# Mutating a minibinder against flagellar FliJ

The target is FliJ from Permianibacter aggregans, a protein of the bacterial flagellar export apparatus.

Target sequence (possibly one domain of the protein): MNRSERMAPIAKMAGQQKQQAARQLGDARASVAAENKRLEELIQYKQEYLADFQRRGRAGLAGLALQQFQSFITQLDRAIAQQRDRLKGAEQHVSRQVHHYRQRSGKAIALDNAVEQMKKNESAARDKREQASTDELSARQSTLKRQG

The starting design is a helical minibinder of 74 residues: DAEEEIRELAASSDDPGLLESAFEAAFSPGADRRILEAFIPVVEKRRDETDDDDTRFLLRMALRPLRFKARRAD

Backbone model:
């Protein structure tokens, strides 16, 4: 078994590890999108609540109802802050997965290139042997024709 | 049965208690769809029954995130 044939399974495994890392990165990016959408929804709820409150105008809210509205906004602000932290964590996870993918991709590319170079060297060596044999046969044929 | 107990507790709460529970359910990370679906009809009934415009306004506000979270809790 020649060198390229021994190395090909190793290059294939590295390619599979690259594809697995690509899937992990895709999943991480999907989580960022989901967390960001949830954050946008919470912010939109807050904007709608404040707009609804402003539309009540001078009637406003009084007493217990005003306390309840203020409590809703406080709870919503807390939820927004928590969601910002979740988004930040998801973004940090993407950064780690990008680094992981780059390492796997670099290894896969290097091994693919090495196998291709081994194939080229083996093919060139074979072509030289075949050309040398052909040149020897042609010289023998020319010698035989003059003798004969 | 936990869903029936939540429904009964929510139905027996006064308006401030119901509103606090509804917002906690809507914005906490742990509520599942069955719990949210038990809350929604209780809040809807209270909204429809109240003759106080401030309470109706607050109950309407609480329903929006409850319904949205229930749809996403699949």
């Amino acid at each position: 078994m020649n060198r390229s044939e021994r190395m090909a399974p190793i290059a294939k495994m590295a390619g599979q590890q690259k594809q697995q890392a690509a899937r992990q990165l895709g999943d991480a990016r999907a989580s960022v999108a989901a967390e960001n959408k949830r954050l946008e929804e919470l912010i939109q709820y807050k904007q709608e609540y404040l707009a609804d409150f402003q539309r009540r105008g001078r009637a406003g809210l009084a007493g217990l109802a005003l306390q309840q509205f203020q409590s809703f906004i406080t709870q919503l602000d807390r939820a927004i802050a928590q969601q910002r932290d979740r988004l930040k964590g998801a973004e940090q996870h993407v950064s780690r997965q990008v680094h992981h993918y780059r390492q796997r991709s670099g290894k896969a590319i290097a091994l693919d290139n090495a196998v291709e170079q081994m194939k080229k060297n083996e093919s060139a060596a074979r072509d030289k042997r075949e050309q040398a044999s052909t040149d020897e046969l042609s010289a023998r044929q020319s010698t035989l024709k003059r003798q004969g | 049965d936990a869903e029936e107990e939540i429904r009964e507790l929510a139905a027996s709460s006064d308006d401030p208690g119901l509103l606090e529970s509804a917002f906690e359910a809507a914005f906490s990370p742990g509520a599942d769809r069955r719990i949210l679906e038990a809350f929604i009809p209780v809040v809807e009934k209270r909204r429809d029954e109240t003759d106080d415009d401030d309470t109706r306004f607050l109950l309407r506000m609480a329903l929006r995130p409850l319904r949205f979270k229930a749809r996403r809790a699949d």

The site lies mainly along two target helices and the loop joining them. It combines aromatic residues (Y45, Y49, F69, F72) and aliphatic ones (L42, L61, A65, L76, A79) with charged and polar side chains (E41, E48, D52, R56, Q68, Q75). The binder meets it with its second and fourth helices.

All structures here are models, so every effect on binding is a prediction rather than a measurement. Each round mutates the best design so far, called the parent, and is judged against it.

## Round 1: D54M/M61Y/F68P/R72H

With D54M/M61Y/F68P/R72H, the binder is predicted to hold the target far less firmly. All four positions lie on helix 4. In the parent, binder D54 and R72 form salt bridges with target R56 and E41, while binder M61 and F68 lean against target Y49 and Y45. The variant has no reliable bound model, so lost charge pairing is only one possible cause. The parent stays.

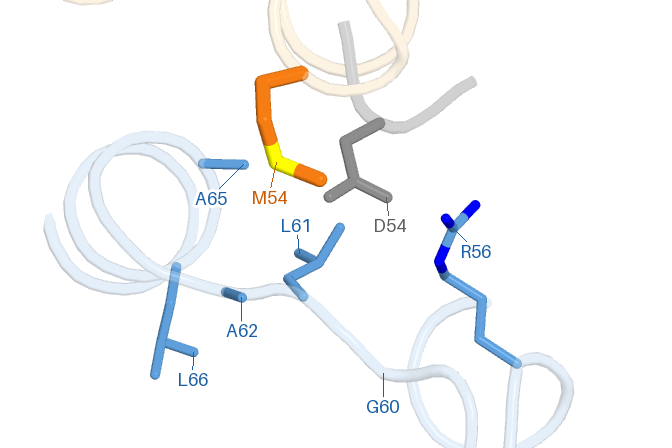
D54M, overlaid on the parent's pose near target R56, L61 and A65, with the old side chain gray, the new one orange and target residues blue. In every panel, a dashed line is a polar contact in that particular model; the text counts only contacts that most of the models share.

## Round 2: P29E/D54I/L58M/F68K

Where P29E/D54I/L58M/F68K is introduced, predicted affinity falls sharply, and the variant is dropped. Binder P29, in a loop, only grazes target R86, but binder L58 rests against target A65 and F69. Isoleucine at 54 cannot keep the salt bridge to target R56. The new pose is too uncertain to apportion blame.

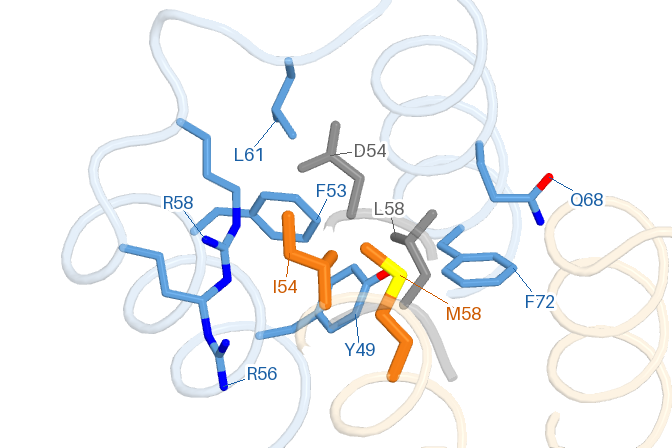
L58M and D54I, with target Y49, R56, L61 and F72.

## Round 3: E20D

Applied to the parent, E20D is predicted to be about neutral for binding. On helix 2, the glutamate hydrogen-bonds to target Q75. Aspartate, one methylene shorter, merely brushes target Q68, F72 and Q75, suggesting that this bond contributes little here. The parent is retained.

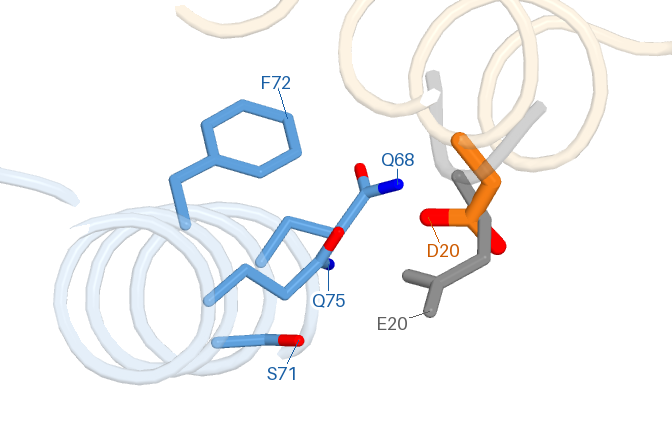
E20D beside target Q68, S71, F72 and Q75.

## Round 4: S21A/R64K/F68K

With S21A/R64K/F68K, the modelled grip is about as firm as before. Binder position 21 has no lasting target contact in either form. Binder R64 touches target Y45 and pairs with target E48 and D52, whereas lysine only skims E48. Binder K68 keeps the phenylalanine's contact with target Y45 but loses target E41. The contacts do not explain why these losses cost so little, and the mutations are not kept.

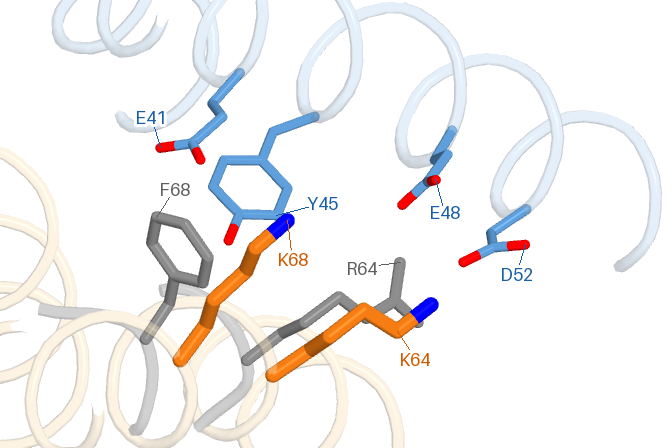
R64K and F68K, with target E41, Y45, E48 and D52.

## Round 5: P16G/F27L/M61L

Where P16G/F27L/M61L is made, computed affinity is essentially preserved. Binder position 16 stays marginal. At binder 27, leucine keeps target L76 and trades L42 and A79 for Q75. At binder 61, leucine retains the backbone hydrogen bond to target Y49 and the contacts with Y49 and F69, adding D52. Small gains and losses may cancel, and the parent stands.

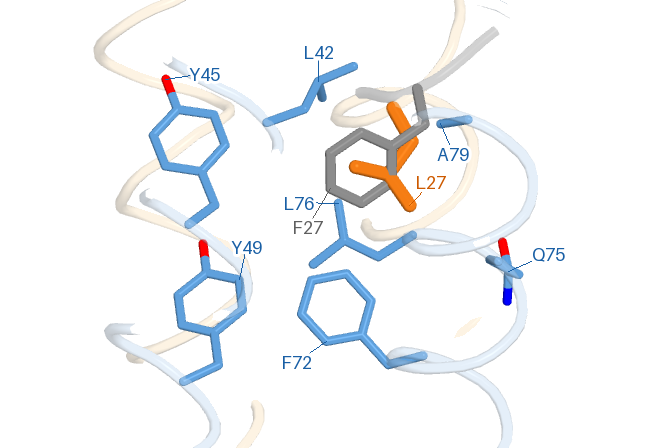
F27L among target L42, Q75, L76 and A79.

## Round 6: S21A/F23L/F27L/F57W

Applied to the parent, S21A/F23L/F27L/F57W is predicted to disfavor binding. Binder F23 originally lies against target Y49 and F72, and binder F57 against target D52, R56 and L61. S21A and F27L have already appeared in neutral combinations, so suspicion falls on the smaller residue at 23 or the bulkier one at 57. No dependable pose settles the matter, and the set is discarded.

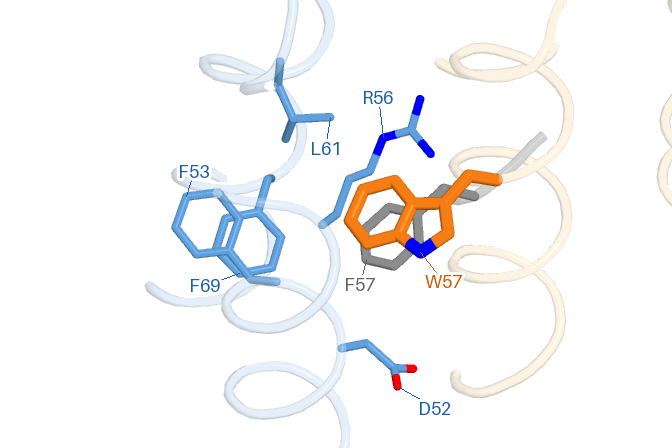
F57W near target D52, F53, R56 and L61.

## Round 7: E20L/F27M/L58M

With E20L/F27M/L58M, the binder is expected to hold on much more weakly. Leucine at 20 cannot form the side-chain hydrogen bond to target Q75, and flexible methionines replace the residues facing target L76 and F69. Preserving hydrophobic character at 27 and 58 may not preserve fit, although the variant cannot be placed reliably. The parent remains.

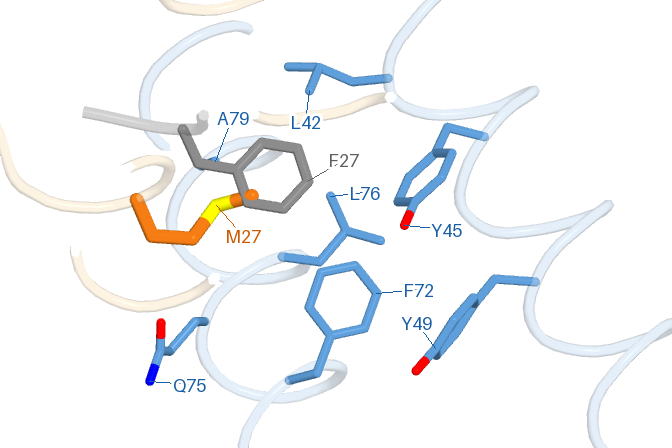
F27M, with target L42, Y45, L76 and A79.

## Round 8: F23K/D54Q/L58N/M61Y

Where F23K/D54Q/L58N/M61Y is made, predicted affinity drops steeply. Binder positions 23, 58 and 61 together cover target Y49, F69 and F72. Lysine and asparagine are plausibly poor partners for those rings, since burying polar groups costs hydration, and glutamine at 54 gives up the charge facing target R56. No trustworthy complex emerges, and nothing is carried forward.

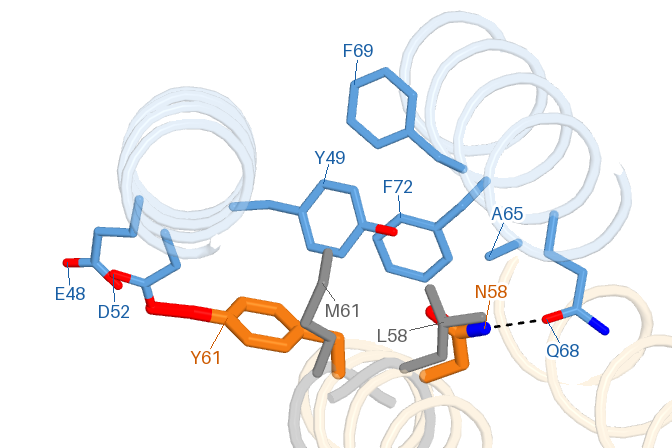
M61Y and L58N, with target Y49, A65, F69 and F72.

## Round 9: E20D/F23L/M61L/F68K

Applied to the parent, E20D/F23L/M61L/F68K favors binding in the prediction and gives a new parent. Binder D20 now hydrogen-bonds to target Q75. Binder L23 keeps target F72 and exchanges Y49 for Q75, while binder L61 retains the methionine's contacts and adds target D52 and F72. Binder K68 still rests on target Y45.

The paired leucines may fit around target F72 better, enough to offset a new approach between the like charges of binder R60 and target R56. No single mutation can take the credit.

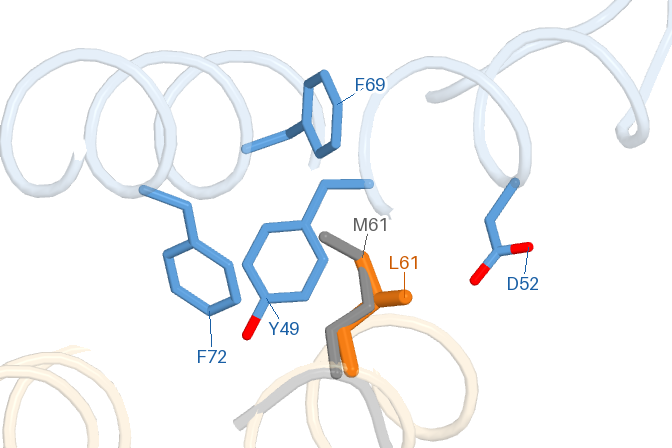
M61L among target Y49, D52, F69 and F72.

## Round 10: P16G/F57V/A62F

With P16G/F57V/A62F, the predicted hold is far weaker, and the parent is unchanged. Valine offers much less surface than binder F57 to target D52, R56 and L61. Binder A62 just reaches target Y49, and a phenyl ring there may crowd the interface. Both explanations are tentative because the binding mode is unresolved.

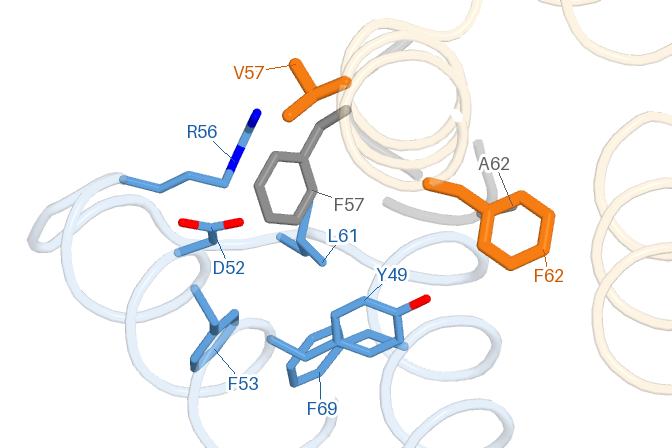
F57V and A62F, overlaid on the parent's pose near target Y49, D52, R56 and L61.

## Round 11: L19Y/D54S/L61M/K69P

Where L19Y/D54S/L61M/K69P is introduced, modelled affinity plunges and no credible pose remains. Tyrosine enlarges the binder residue facing target Q68 and F72, serine removes the salt bridge to target R56, and proline may distort helix 4 near target Y45. Methionine at 61 was accommodated in the starting design, so it is a less likely cause. The variant is set aside.

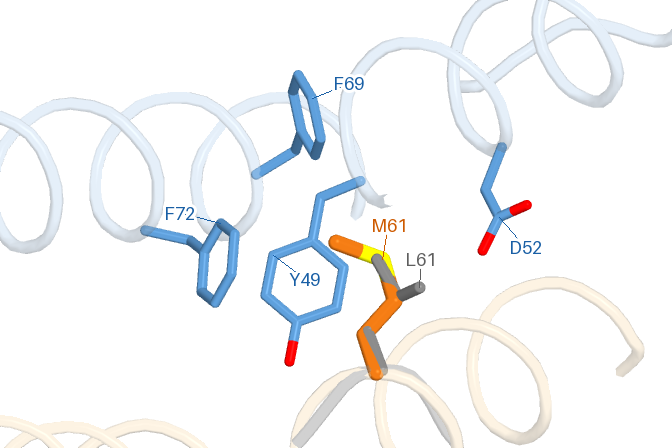
L61M, with target Y49, D52, F69 and F72.

## Round 12: P16N/F27L/L61G

Applied to the parent, P16N/F27L/L61G is predicted to disfavor binding strongly and is not kept. Binder N16 settles against target Q68, and binder L27 against target Q75, L76 and A79. Glycine at 61, however, keeps only a faint touch on target Y49, losing the hydrogen bond and target D52, F69 and F72. Binder L19 and L58 also part from target F72. Despite added contacts from binder F57 and R64, removing this leucine seems to hollow out the interface.

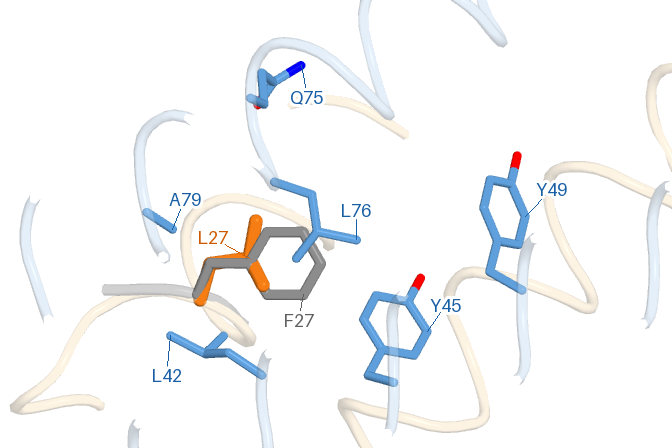
F27L beside target Y45, Q75, L76 and A79.

## Round 13: F27L

With F27L alone, the binder is predicted to hold the target more firmly, and this becomes the parent. The phenylalanine touches target L42, Y45 and L76, whereas leucine touches Q75, L76 and A79. Binder A62 also gains contact with target F72. The smaller side chain may let the binder sit closer to that target helix. F27L is therefore unlikely to have caused the loss in round 12.

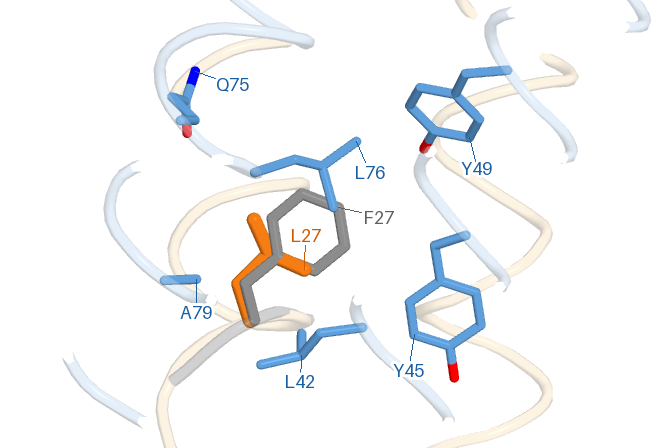
F27L among target L42, Y45, Q75, L76 and A79.

## Round 14: L27F/F57V/L58V

Where L27F/F57V/L58V is made, expected affinity falls a long way, so the parent stays. Besides reversing the last gain, this shortens binder F57, which meets target D52, F53, R56 and L61, and binder L58, which meets target A65, Q68, F69 and F72. Valine has less reach and a lower helix propensity. Either could matter, but the pose is too doubtful to tell.

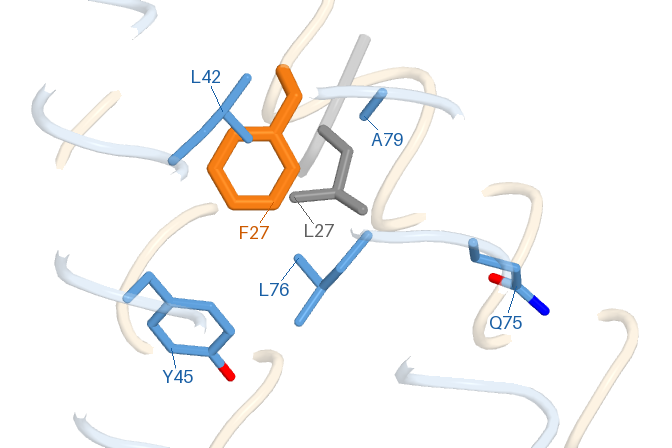
L27F, with target L42, Y45, L76 and A79.

## Round 15: A2P/L19M/K69Q

Applied to the parent, A2P/L19M/K69Q is computed to favor binding, and all three are carried forward. Binder position 2, on helix 1, stays clear of the target, and binder M19 keeps the leucine's contacts with target Q68 and F72. Binder Q69 hydrogen-bonds to target Y45, where lysine had no stable partner. Binder L23 and L27 also gain target Y49 and Y45, respectively. The new bond is an appealing explanation, but it is not tested alone.

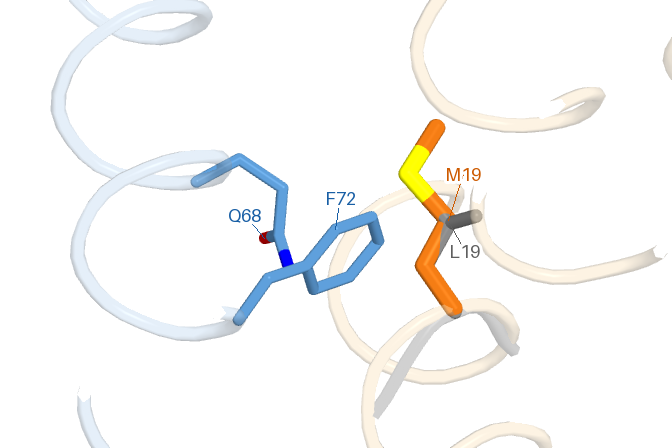
L19M against target Q68 and F72.

## Round 16: D20E/G30A/L61R

With D20E/G30A/L61R, the modelled hold is much weaker, and the parent is retained. Binder D20 by now hydrogen-bonds to target Q68, S71 and Q75, which a longer side chain might disturb. Binder G30 lies in a loop without steady target contact. Arginine at 61 would bring a charge among target Y49, F69 and F72, the likeliest problem, though no reliable structure confirms it.

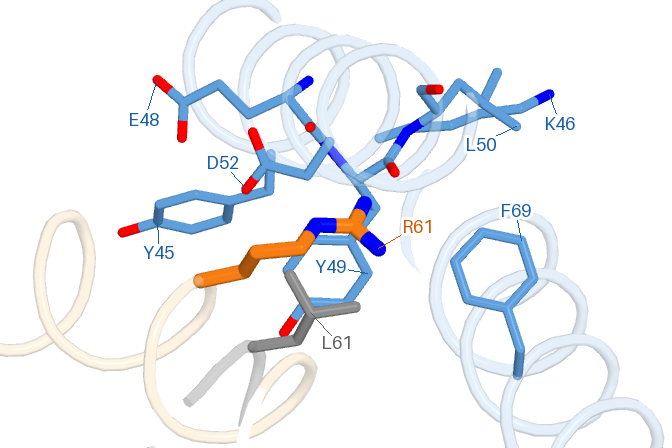
L61R, overlaid on the parent's pose near target Y49, D52 and F69.

## Round 17: L27M/F57Y/L61D

Where L27M/F57Y/L61D is made, predicted affinity declines severely, and the variant is rejected. Methionine alters the shape facing target L76 and A79, and tyrosine adds a hydroxyl near target R56. Aspartate at 61 would bury a negative charge among the target's aromatic rings and close to target D52. That seems the greatest liability, but the complex cannot be modelled with confidence.

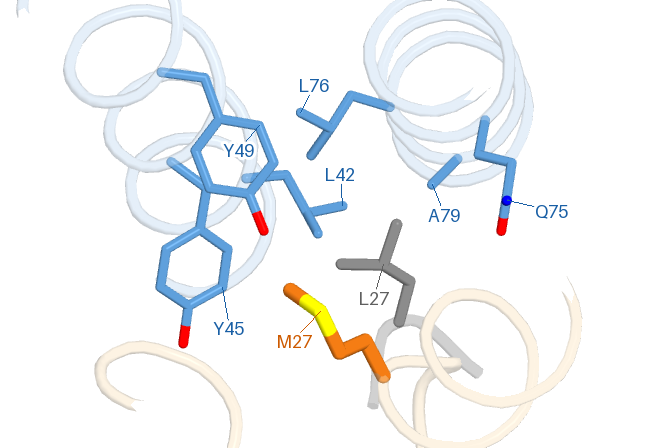
L27M, overlaid on the parent's pose near target Y45, Q75, L76 and A79.

## Round 18: K68P

Applied to the parent, K68P is predicted to leave binding about the same. Binder K68 lies against target Y45 and forms a salt bridge with target E48, while proline makes no lasting contact. Binder D20 and E24 also lose hydrogen bonds to target S71 and Q75, and binder L23 loses target Y49. The contacts do not account for this tolerance, though it suggests that position 68 is peripheral. The parent keeps its lysine.

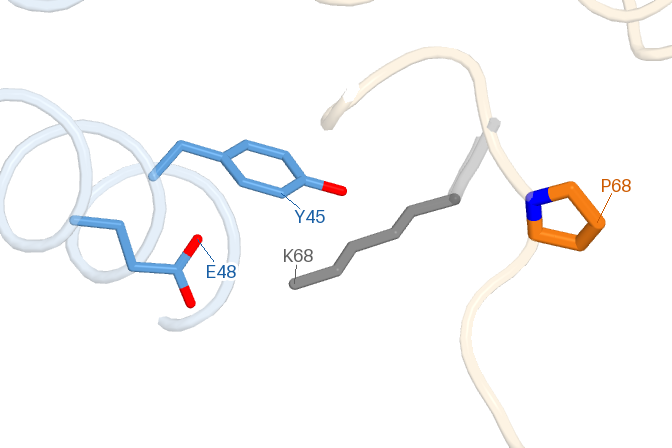
K68P, with target Y45 and E48.

## The resulting design

The best design is the one from round 15, carrying A2P/L19M/E20D/F23L/F27L/M61L/F68K/K69Q. It is predicted to bind far better than the starting design, and its interface is modelled with confidence.

Final sequence: DPEEEIRELAASSDDPGLMDSALEAALSPGADRRILEAFIPVVEKRRDETDDDDTRFLLRLALRPLRKQARRAD

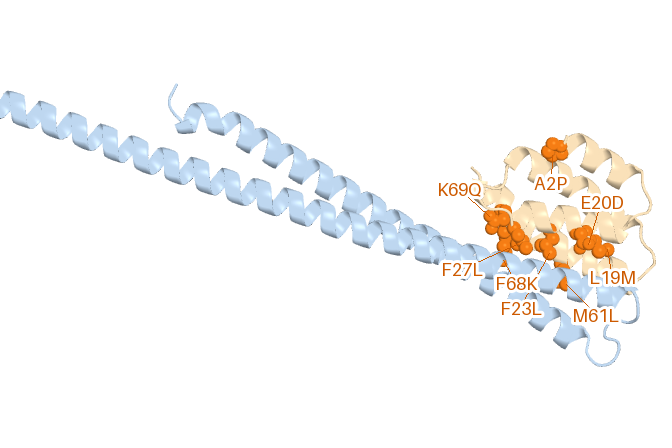
The whole final complex, with the target pale blue, the binder pale orange and side chains that differ from the start as orange spheres.

## What this target wants from a binder

The predictions favor aliphatic side chains over the target's aromatic patch of Y49, F69 and F72. Binder L23, L58 and L61 cover it, with M19 and A62 alongside. Leucine at binder 27, facing target L76 and A79, is the only gain shown by a single mutation.

Around this core, the favored design keeps binder F57 and D54 against target R56 and L61. Every variant altering 54, 57 or 58 is predicted to bind worse, although each carries other mutations too. Polar partners complete the rim, with binder D20 bonding to target Q68, S71 and Q75, and binder Q69 to target Y45. Binder R64, K68 and R72 face the target's acidic E41, E48 and D52, but positions 64 and 68 tolerate change.

With the same caution about combined mutations, the predictions argue against glycine, tyrosine or a charge at binder 61, valine at 57, polar residues at 23 and 58, and the loss of the acidic side chain at 54.